Editing a minibinder against a type I restriction endonuclease

The target is a type I restriction endonuclease from Bacillota, or possibly one domain of it.

Target sequence: MFPNTSSGDKFIGDFITPKRGKNLLSKNAILGDVPVVAGGLEPSTYHNVSNTQAPVLAISASGANAGYVSLWNTPIWSSDSSYIDSSMTNDVYFWYVLLKKRQTEIFDTQTGSAQPHIYPQHIATMPITNISNDDISTFTNTVTPIFERIGHNKAENIRLSALRDTLLPKLMSGELDVSDIDL

Starting binder sequence: SERKFKKLQKAFYRFADEVDKATGNDERLEQRFNKAFLRFLRELKRASPEEEEEPFERYFRDMERIAGEASPEVAEIVKKYIKEFEKIEGQ

Backbone model:
């Protein structure tokens, strides 16, 4: 069981603050395999370049789902979102579990009634129990094998979905010979 | 005081956003302002109601020092938000 992480004298920002992503205009997007993570629950598009290193967690920055926490085991382009990635810490999985456990609390801190927002500072000013860096590292080491197995399964599902999305239209149109399929 | 803390946090979020826009996401500067604000919040939590003035004064000095090492544009933003923090202090 994850300990109570909302009490004590420390804030998350004493350990880490998410980095702001960079907006990607649709005219500048070049189709590729890199998910573009913005304000929604799913990637807004796919790009050919990343601005993060996996594993990476993302926090949607605006819209009805501002504050939504997602975990990615491949590089992403963080757009209208903020992120904590492996270039920033060895403990991405710890921060993901902590923030995901507190997902409702994050949603409750949204600012702006017409267009909700979550900035990195919303995360940085969240209280956290007096936890040591050694405890964080121990947790990370304990859960890493589990998250790596989950990430492996997700990558395979992404490849299968891409195959479905490429081949299925050709099958429906009659353009595909099954002898052309190379798995 | 929980209401006062929320007002301080909201003012800080707007401050941080304006600084980010003015500096083009200067991460080192952002970290310095974040660290000063987090120290300030801890000091307010520890202070008795009669002694809240010292944490505010220290925070304003920190903001001005950091701005002085940055740019005139950041200094103007800091002056704007010190006035807002002073209004919240008086509540």
């Amino acid at each position: 069981m994850f300990p109570n992480t909302s009490s004590g004298d420390k804030f998350i920002g004493d350990f880490i603050t998410p980095k702001r992503g960079k907006n990607l205009l649709s005219k500048n997007a070049i189709l590729g395999d890199v998910p573009v993570v913005a304000g929604g629950l799913e990637p807004s598009t796919y790009h050919n370049v990343s601005n993060t290193q996996a594993p990476v967690l993302a926090i949607s920055a605006s819209g009805a789902n501002a504050g939504y926490v997602s975990l990615w085991n491949t590089p992403i382009w963080s757009s209208d979102s903020s992120y904590i990635d492996s270039s920033m810490t060895n403990d991405v999985y710890f921060w993901y579990v902590l923030l995901k456990k507190r997902q409702t609390e994050i949603f409750d801190t949204q600012t702006g009634s017409a267009q909700p927002h979550i900035y990195p500072q919303h995360i940085a000013t969240m209280p956290i129990t007096n936890i040591s860096n050694d405890d964080i590292s121990t947790f990370t080491n304990t859960v890493t094998p589990i998250f790596e197995r989950i990430g492996h399964n997700k990558a395979e599902n992404i490849r299968l979905s891409a195959l479905r999305d490429t081949l299925l239209p050709k099958l429906m149109s009659g353009e595909l010979d099954v002898s052309d399929i190379d798995l | 005081s929980e209401r006062k803390f929320k007002k301080l946090q909201k003012a800080f979020y707007r401050f941080a956003d304006e600084v980010d826009k003015a500096t083009g996401n200067d991460e080192r500067l952002e970290q310095r302002f974040n660290k000063a604000f987090l120290r300030f919040l801890r000091e307010l939590k520890r202070a008795s109601p009669e002694e809240e003035e010292e944490p505010f004064e220290r925070y304003f000095r920190d903001m001005e020092r950091i701005a002085g090492e940055a740019s005139p544009e950041v200094a103007e933003i800091v002056k704007k938000y010190i006035k807002e923090f002073e209004k919240i202090e008086g509540q």

All structures and outcomes here are computed, and none has been measured in an experiment.

The first mutant carries Y13R and G68A. Binder Tyr13, in helix 1, lies against target Thr111, Gln121 and His122 and hydrogen-bonds to Thr125, while binder Gly68, in helix 3, makes no lasting contact. Does predicted binding go up, go down or stay flat?

Down. The mutant cannot be placed reliably on the target, so the starting design remains the parent sequence, the one that receives the next edits. A positive charge may be unwelcome at position 13, but the two edits cannot be separated.

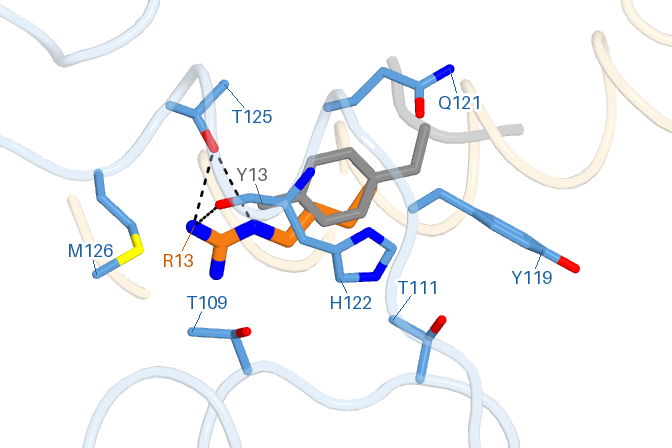
Y13R is shown near target Thr111, Gln121, His122 and Thr125, with the old side chain gray, the new one orange and target residues blue. The close-ups each come from a single predicted structure, whose polar contacts are dashed; the text counts only contacts that most of the models share.

Binder Phe12, in helix 1, rests on target Gln121, and binder Leu41, in helix 2, on target Phe11. What is the verdict on F12H with L41I: tighter, looser or the same?

Looser, by prediction, and both edits are dropped. No dependable bound structure emerges. The more polar histidine or the differently branched isoleucine could spoil a close nonpolar fit.

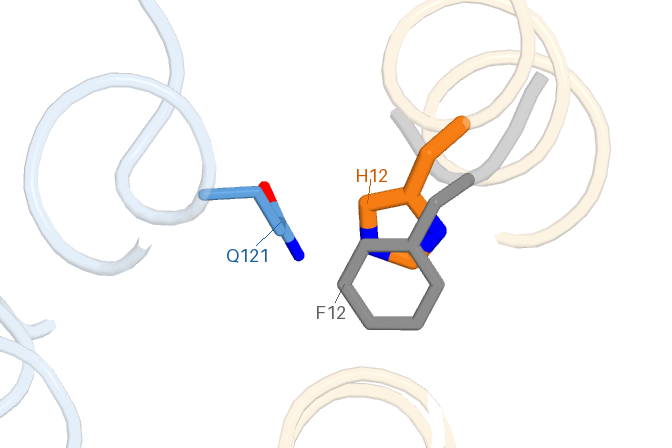
F12H is shown beside target Gln121.

In helix 2, binder Leu38 sits against target Phe11, Gly13, Asp14 and Thr125, while binder Lys45 grazes target Gly8 and Phe11. Is there any binding benefit from L38Y with K45E?

None. The pair is a large predicted liability and is discarded. The binding mode is uncertain, but burying a hydroxyl, or adding negative charge near the target's acidic Asp9 and Asp14, might be costly.

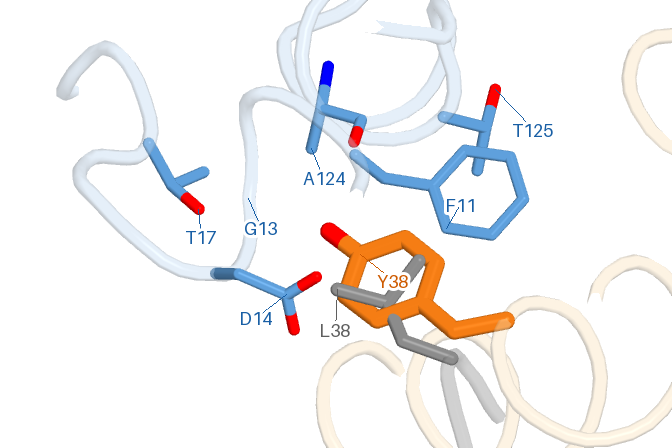
L38Y is shown among target Phe11, Gly13, Asp14 and Thr125.

Binder Gln9, in helix 1, only brushes target Thr125. If the Q9G mutant were made, would it lose its grip?

Yes, its grip is predicted to loosen greatly, so the parent sequence stands. The mutant has no well-defined position on the target. So faint a contact hardly explains the loss, and flexible glycine may instead destabilize the helix.

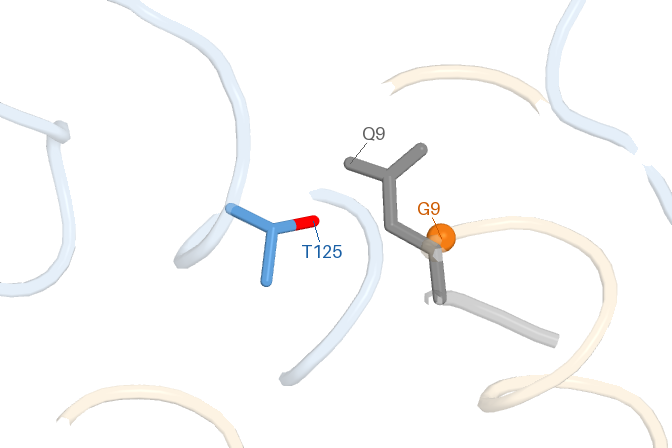
Q9G is shown beside target Thr125.

Binder Glu27, early in helix 2, touches target Lys19 and forms a salt bridge with it. Does E27P send binding up or down, or leave it flat?

Down, in the prediction, and the edit is left behind. The modelled complex is unreliable. Proline cannot make the salt bridge, but the trouble may lie more in its ring, which restricts the backbone and removes an amide hydrogen.

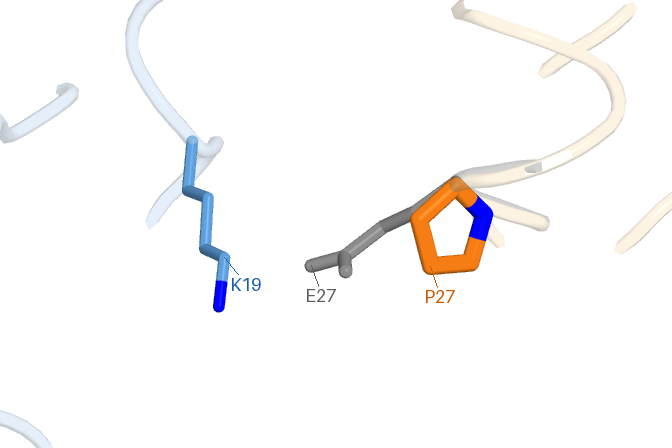
E27P is shown near target Lys19, with the mutant laid onto the pose of the parent sequence.

Binder Asn25, in a loop, lightly touches target Arg20. Binder Arg42, in helix 2, lies against target Asp9 and forms a salt bridge with Asp14. Is binding tighter, looser or the same with N25Y and R42V?

Much looser, as computed, and neither edit is kept. No trustworthy arrangement is found. Removing a positive charge from beside two target aspartates is a plausible cause, though the new tyrosine may contribute.

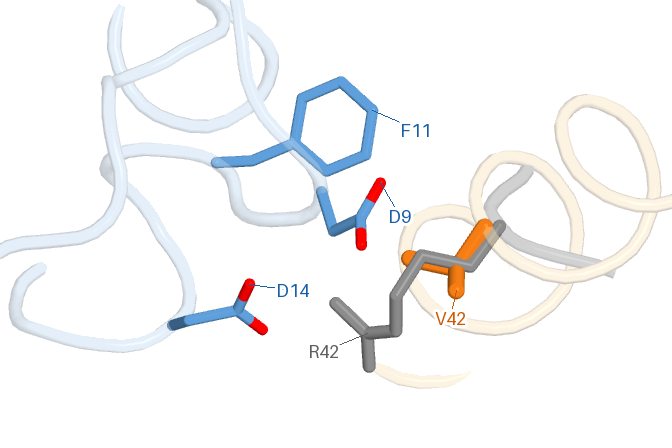
R42V is shown with target Asp9, Phe11 and Asp14.

Binder Tyr13 still meets target Thr111, Gln121 and His122 and hydrogen-bonds to Thr125. Does Y13I bring any benefit?

Yes, a large predicted benefit, and this mutant becomes the parent sequence. Ile13 stays against target Gln121 and His122 while giving up Thr111 and the hydrogen bond. A compact nonpolar side chain seems to fit well enough to outweigh those losses.

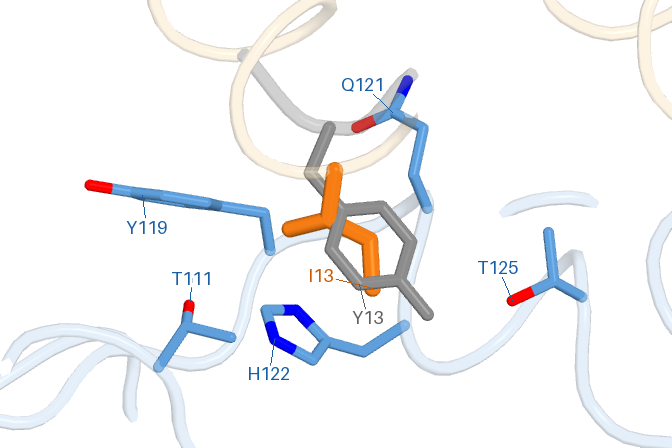
Y13I is shown with target Thr111, Gln121, His122 and Thr125.

Binder Gln9 now rests on target Thr125, and binder Asp20, also in helix 1, lies against target Arg20 in a salt bridge. Would a mutant with Q9T and D20Y lose its grip?

No, its modelled grip tightens greatly, and both edits join the parent sequence. Thr9 keeps the contact with target Thr125, and Tyr20 leans on target Arg20, which loses its salt bridges to binder positions 20 and 30. An aromatic ring can pair well with arginine's flat, charged end, but either edit could account for the gain.

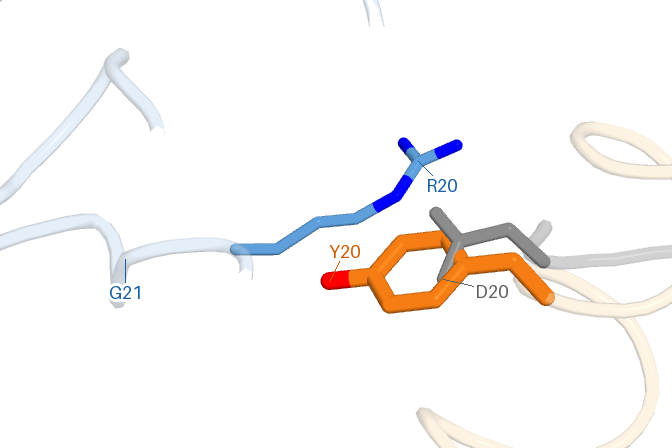
D20Y is shown beside target Arg20 and Gly21.

With binder Tyr20 against target Arg20 and binder Leu41 against target Phe11, is binding up, down or flat after Y20F and L41P?

Sharply down, by prediction, so the parent sequence is unchanged. Both new residues keep their partners, but binder Phe12 loses contact with target Thr125, and binder Arg46 loses its salt bridge to target Asp9. Proline probably distorts helix 2, although a cost from the missing tyrosine hydroxyl cannot be excluded.

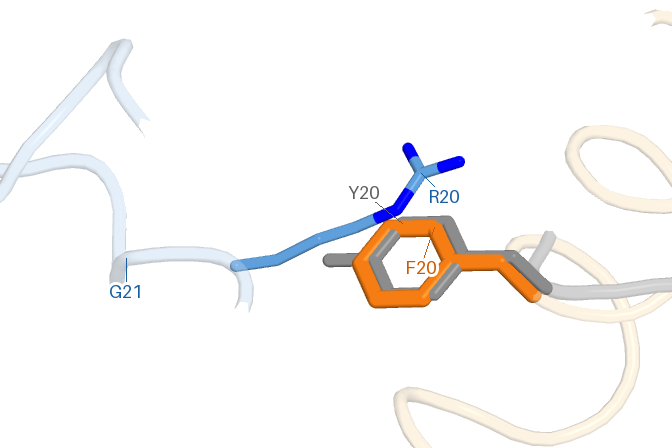
Y20F is shown beside target Arg20 and Gly21.

Binder Thr9 touches target Thr125, and binder Asn34, in helix 2, hydrogen-bonds to target Gln121. What is the verdict on T9R with N34L: tighter, looser or the same?

Tighter, as modelled, and both edits are carried forward. Arg9 lies along target Thr125 and hydrogen-bonds to it and to the backbone of His122, while Leu34 settles on target Ala124. Binder Gln31 gains a hydrogen bond to target Thr17, and binder Glu30 loses one to target Gln121. Arginine's reach, leucine's nonpolar fit or both may be responsible.

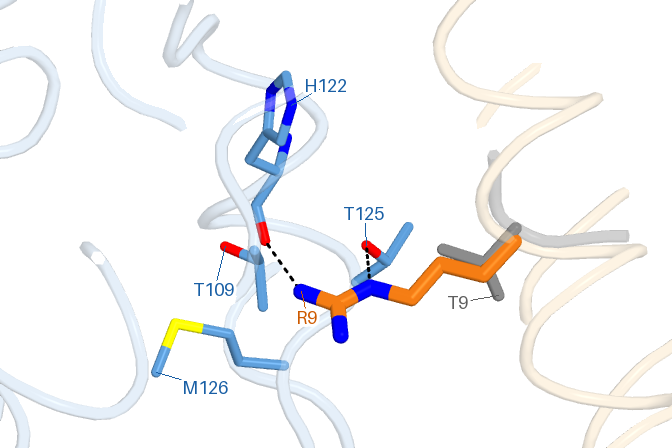
T9R is shown with target Thr109, His122, Thr125 and Met126.

In helix 1, binder Asp17 now forms a salt bridge with target Arg20 and contacts Tyr119, while binder Tyr20 rests on that same arginine. Is anything gained from D17A with Y20L?

Nothing. The pair is a predicted liability and is set aside. Ala17 only skims target Tyr119, and Leu20 scarcely reaches target Arg20. Binder Phe5 picks up target Phe11 and Pro127, and binder Glu30 regains its salt bridge to target Arg20, but these apparently cannot replace the acid and the ring together.

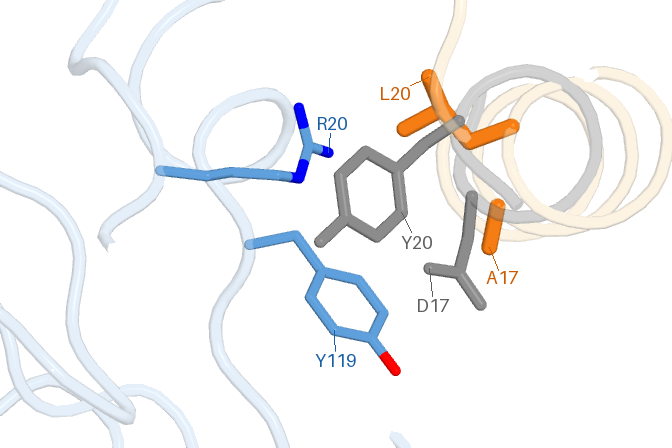
D17A and Y20L are shown with target Arg20 and Tyr119.

Binder Lys45 makes only glancing contact with target Asp9 in the current parent sequence. Would K45R loosen the binder's grip?

No, its expected grip stays about the same, and lysine is retained. Arg45 just grazes target Gly8, so exchanging one positive side chain for another at the rim probably changes little.

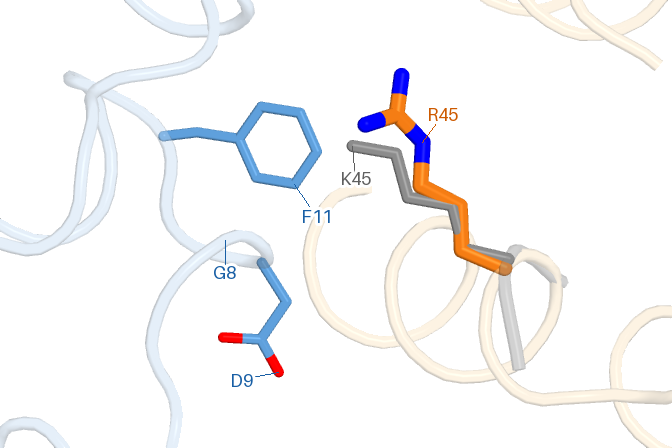
K45R is shown near target Gly8, Asp9 and Phe11.

Binder Leu38 now contacts target Phe11, Gly13 and Thr125. Up, down or flat: how does L38F affect binding?

Essentially flat, as computed, so leucine stays. Phe38 keeps those partners and adds target Asp14, and binder Phe5 reaches target Phe11, yet the added contacts bring no clear gain. Since a ring fits here, bulk alone seems unlikely to explain the earlier result for L38Y with K45E, though that mutant had a different parent sequence.

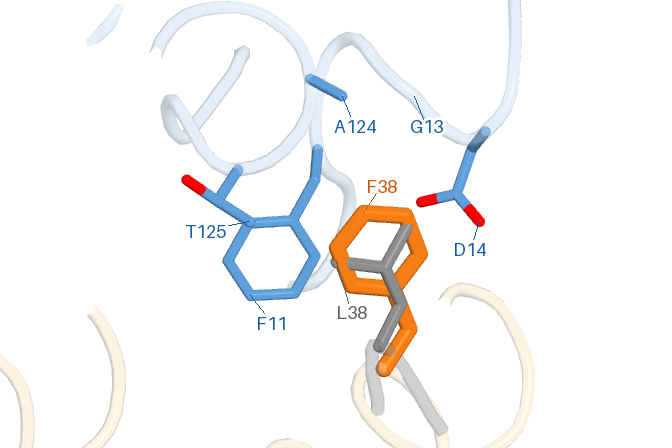
L38F is shown among target Phe11, Gly13, Asp14 and Thr125.

Binder Asp17 pairs with target Arg20 and touches Tyr119, while binder Glu27 by now hardly reaches target Lys19. Do D17E and E27I make binding tighter, looser or the same?

About the same, by prediction, and neither is adopted. Glu17 preserves both interactions, Ile27 has no persistent partner, and binder Phe5 again meets target Phe11. Either acid seems to serve at position 17, and the charge at 27 looks dispensable here.

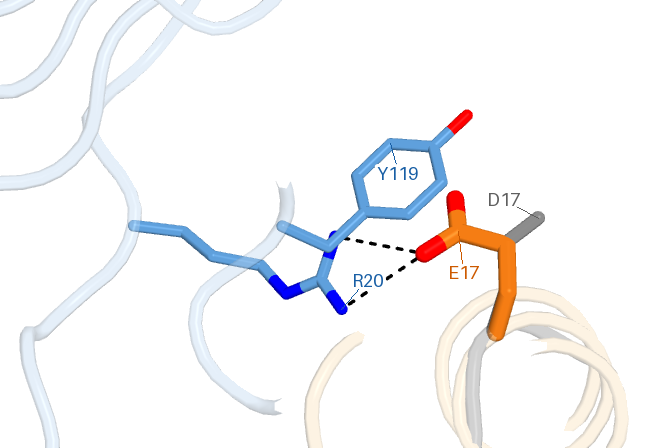
D17E is shown with target Arg20 and Tyr119.

In helix 2, binder Phe37 lies on target Thr125, and binder Arg46 forms a salt bridge with target Asp9. Is there any benefit from F37Y with R46K?

No clear benefit or harm is predicted, and the parent sequence stands. Tyr37 keeps the contact with target Thr125, while Lys46 makes no steady contact. The salt bridge may be worth little, unless the two edits offset each other.

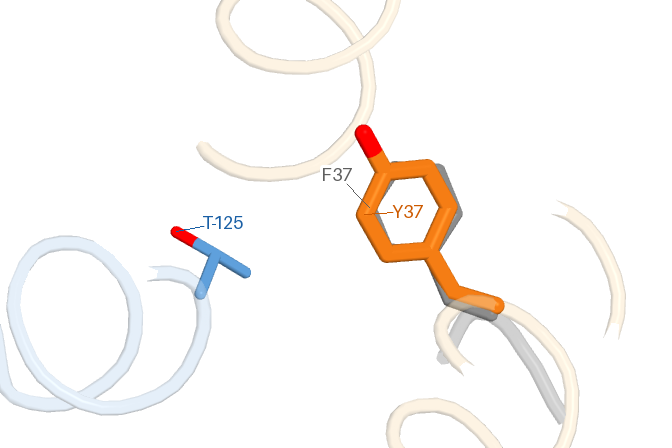
F37Y is shown beside target Thr125.

The best design overall is the mutant that introduces T9R and N34L. It differs from the start by Q9R, Y13I, D20Y and N34L, is predicted to bind far better, and has a confidently modelled interface.

Final binder sequence: SERKFKKLRKAFIRFADEVYKATGNDERLEQRFLKAFLRFLRELKRASPEEEEEPFERYFRDMERIAGEASPEVAEIVKKYIKEFEKIEGQ

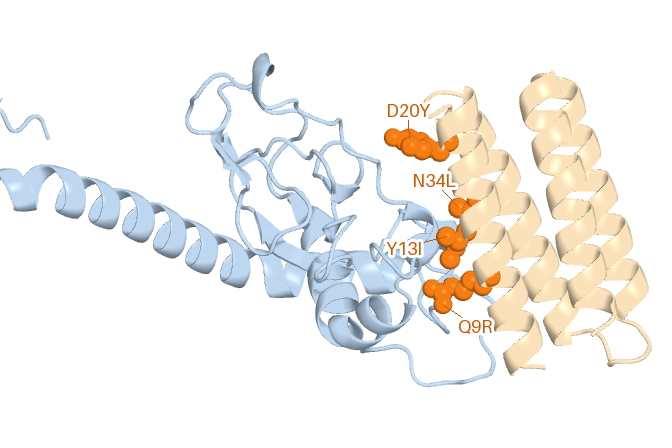
The whole final complex is shown with the target pale blue, the binder pale orange and the side chains that differ from the start as orange spheres.

The predictions favor a binder whose first two helices cover target Gln121, His122, Ala124 and Thr125 with mostly nonpolar side chains. The clearest preference is for compact isoleucine at binder position 13, the only gain traced to a single edit. Binder Phe12, Ala16 and an aromatic residue at 37 also line this patch. A long hydrogen-bond donor at 9 and leucine at 34 are favored as a pair.

Beyond that patch, the predictions favor an acid at binder position 17 and tyrosine at 20 facing target Arg20. Near target Phe11, they favor leucine or phenylalanine at binder position 38 and leucine at 41, with arginine at 42 beside target Asp9 and Asp14. Most of this rests on paired edits. Binder positions 27, 45 and 46 tolerate some change. The predictions argue against glycine at 9 and proline in helix 2 and, less certainly, against arginine at 13, histidine at 12, tyrosine at 38 and an acid at 45.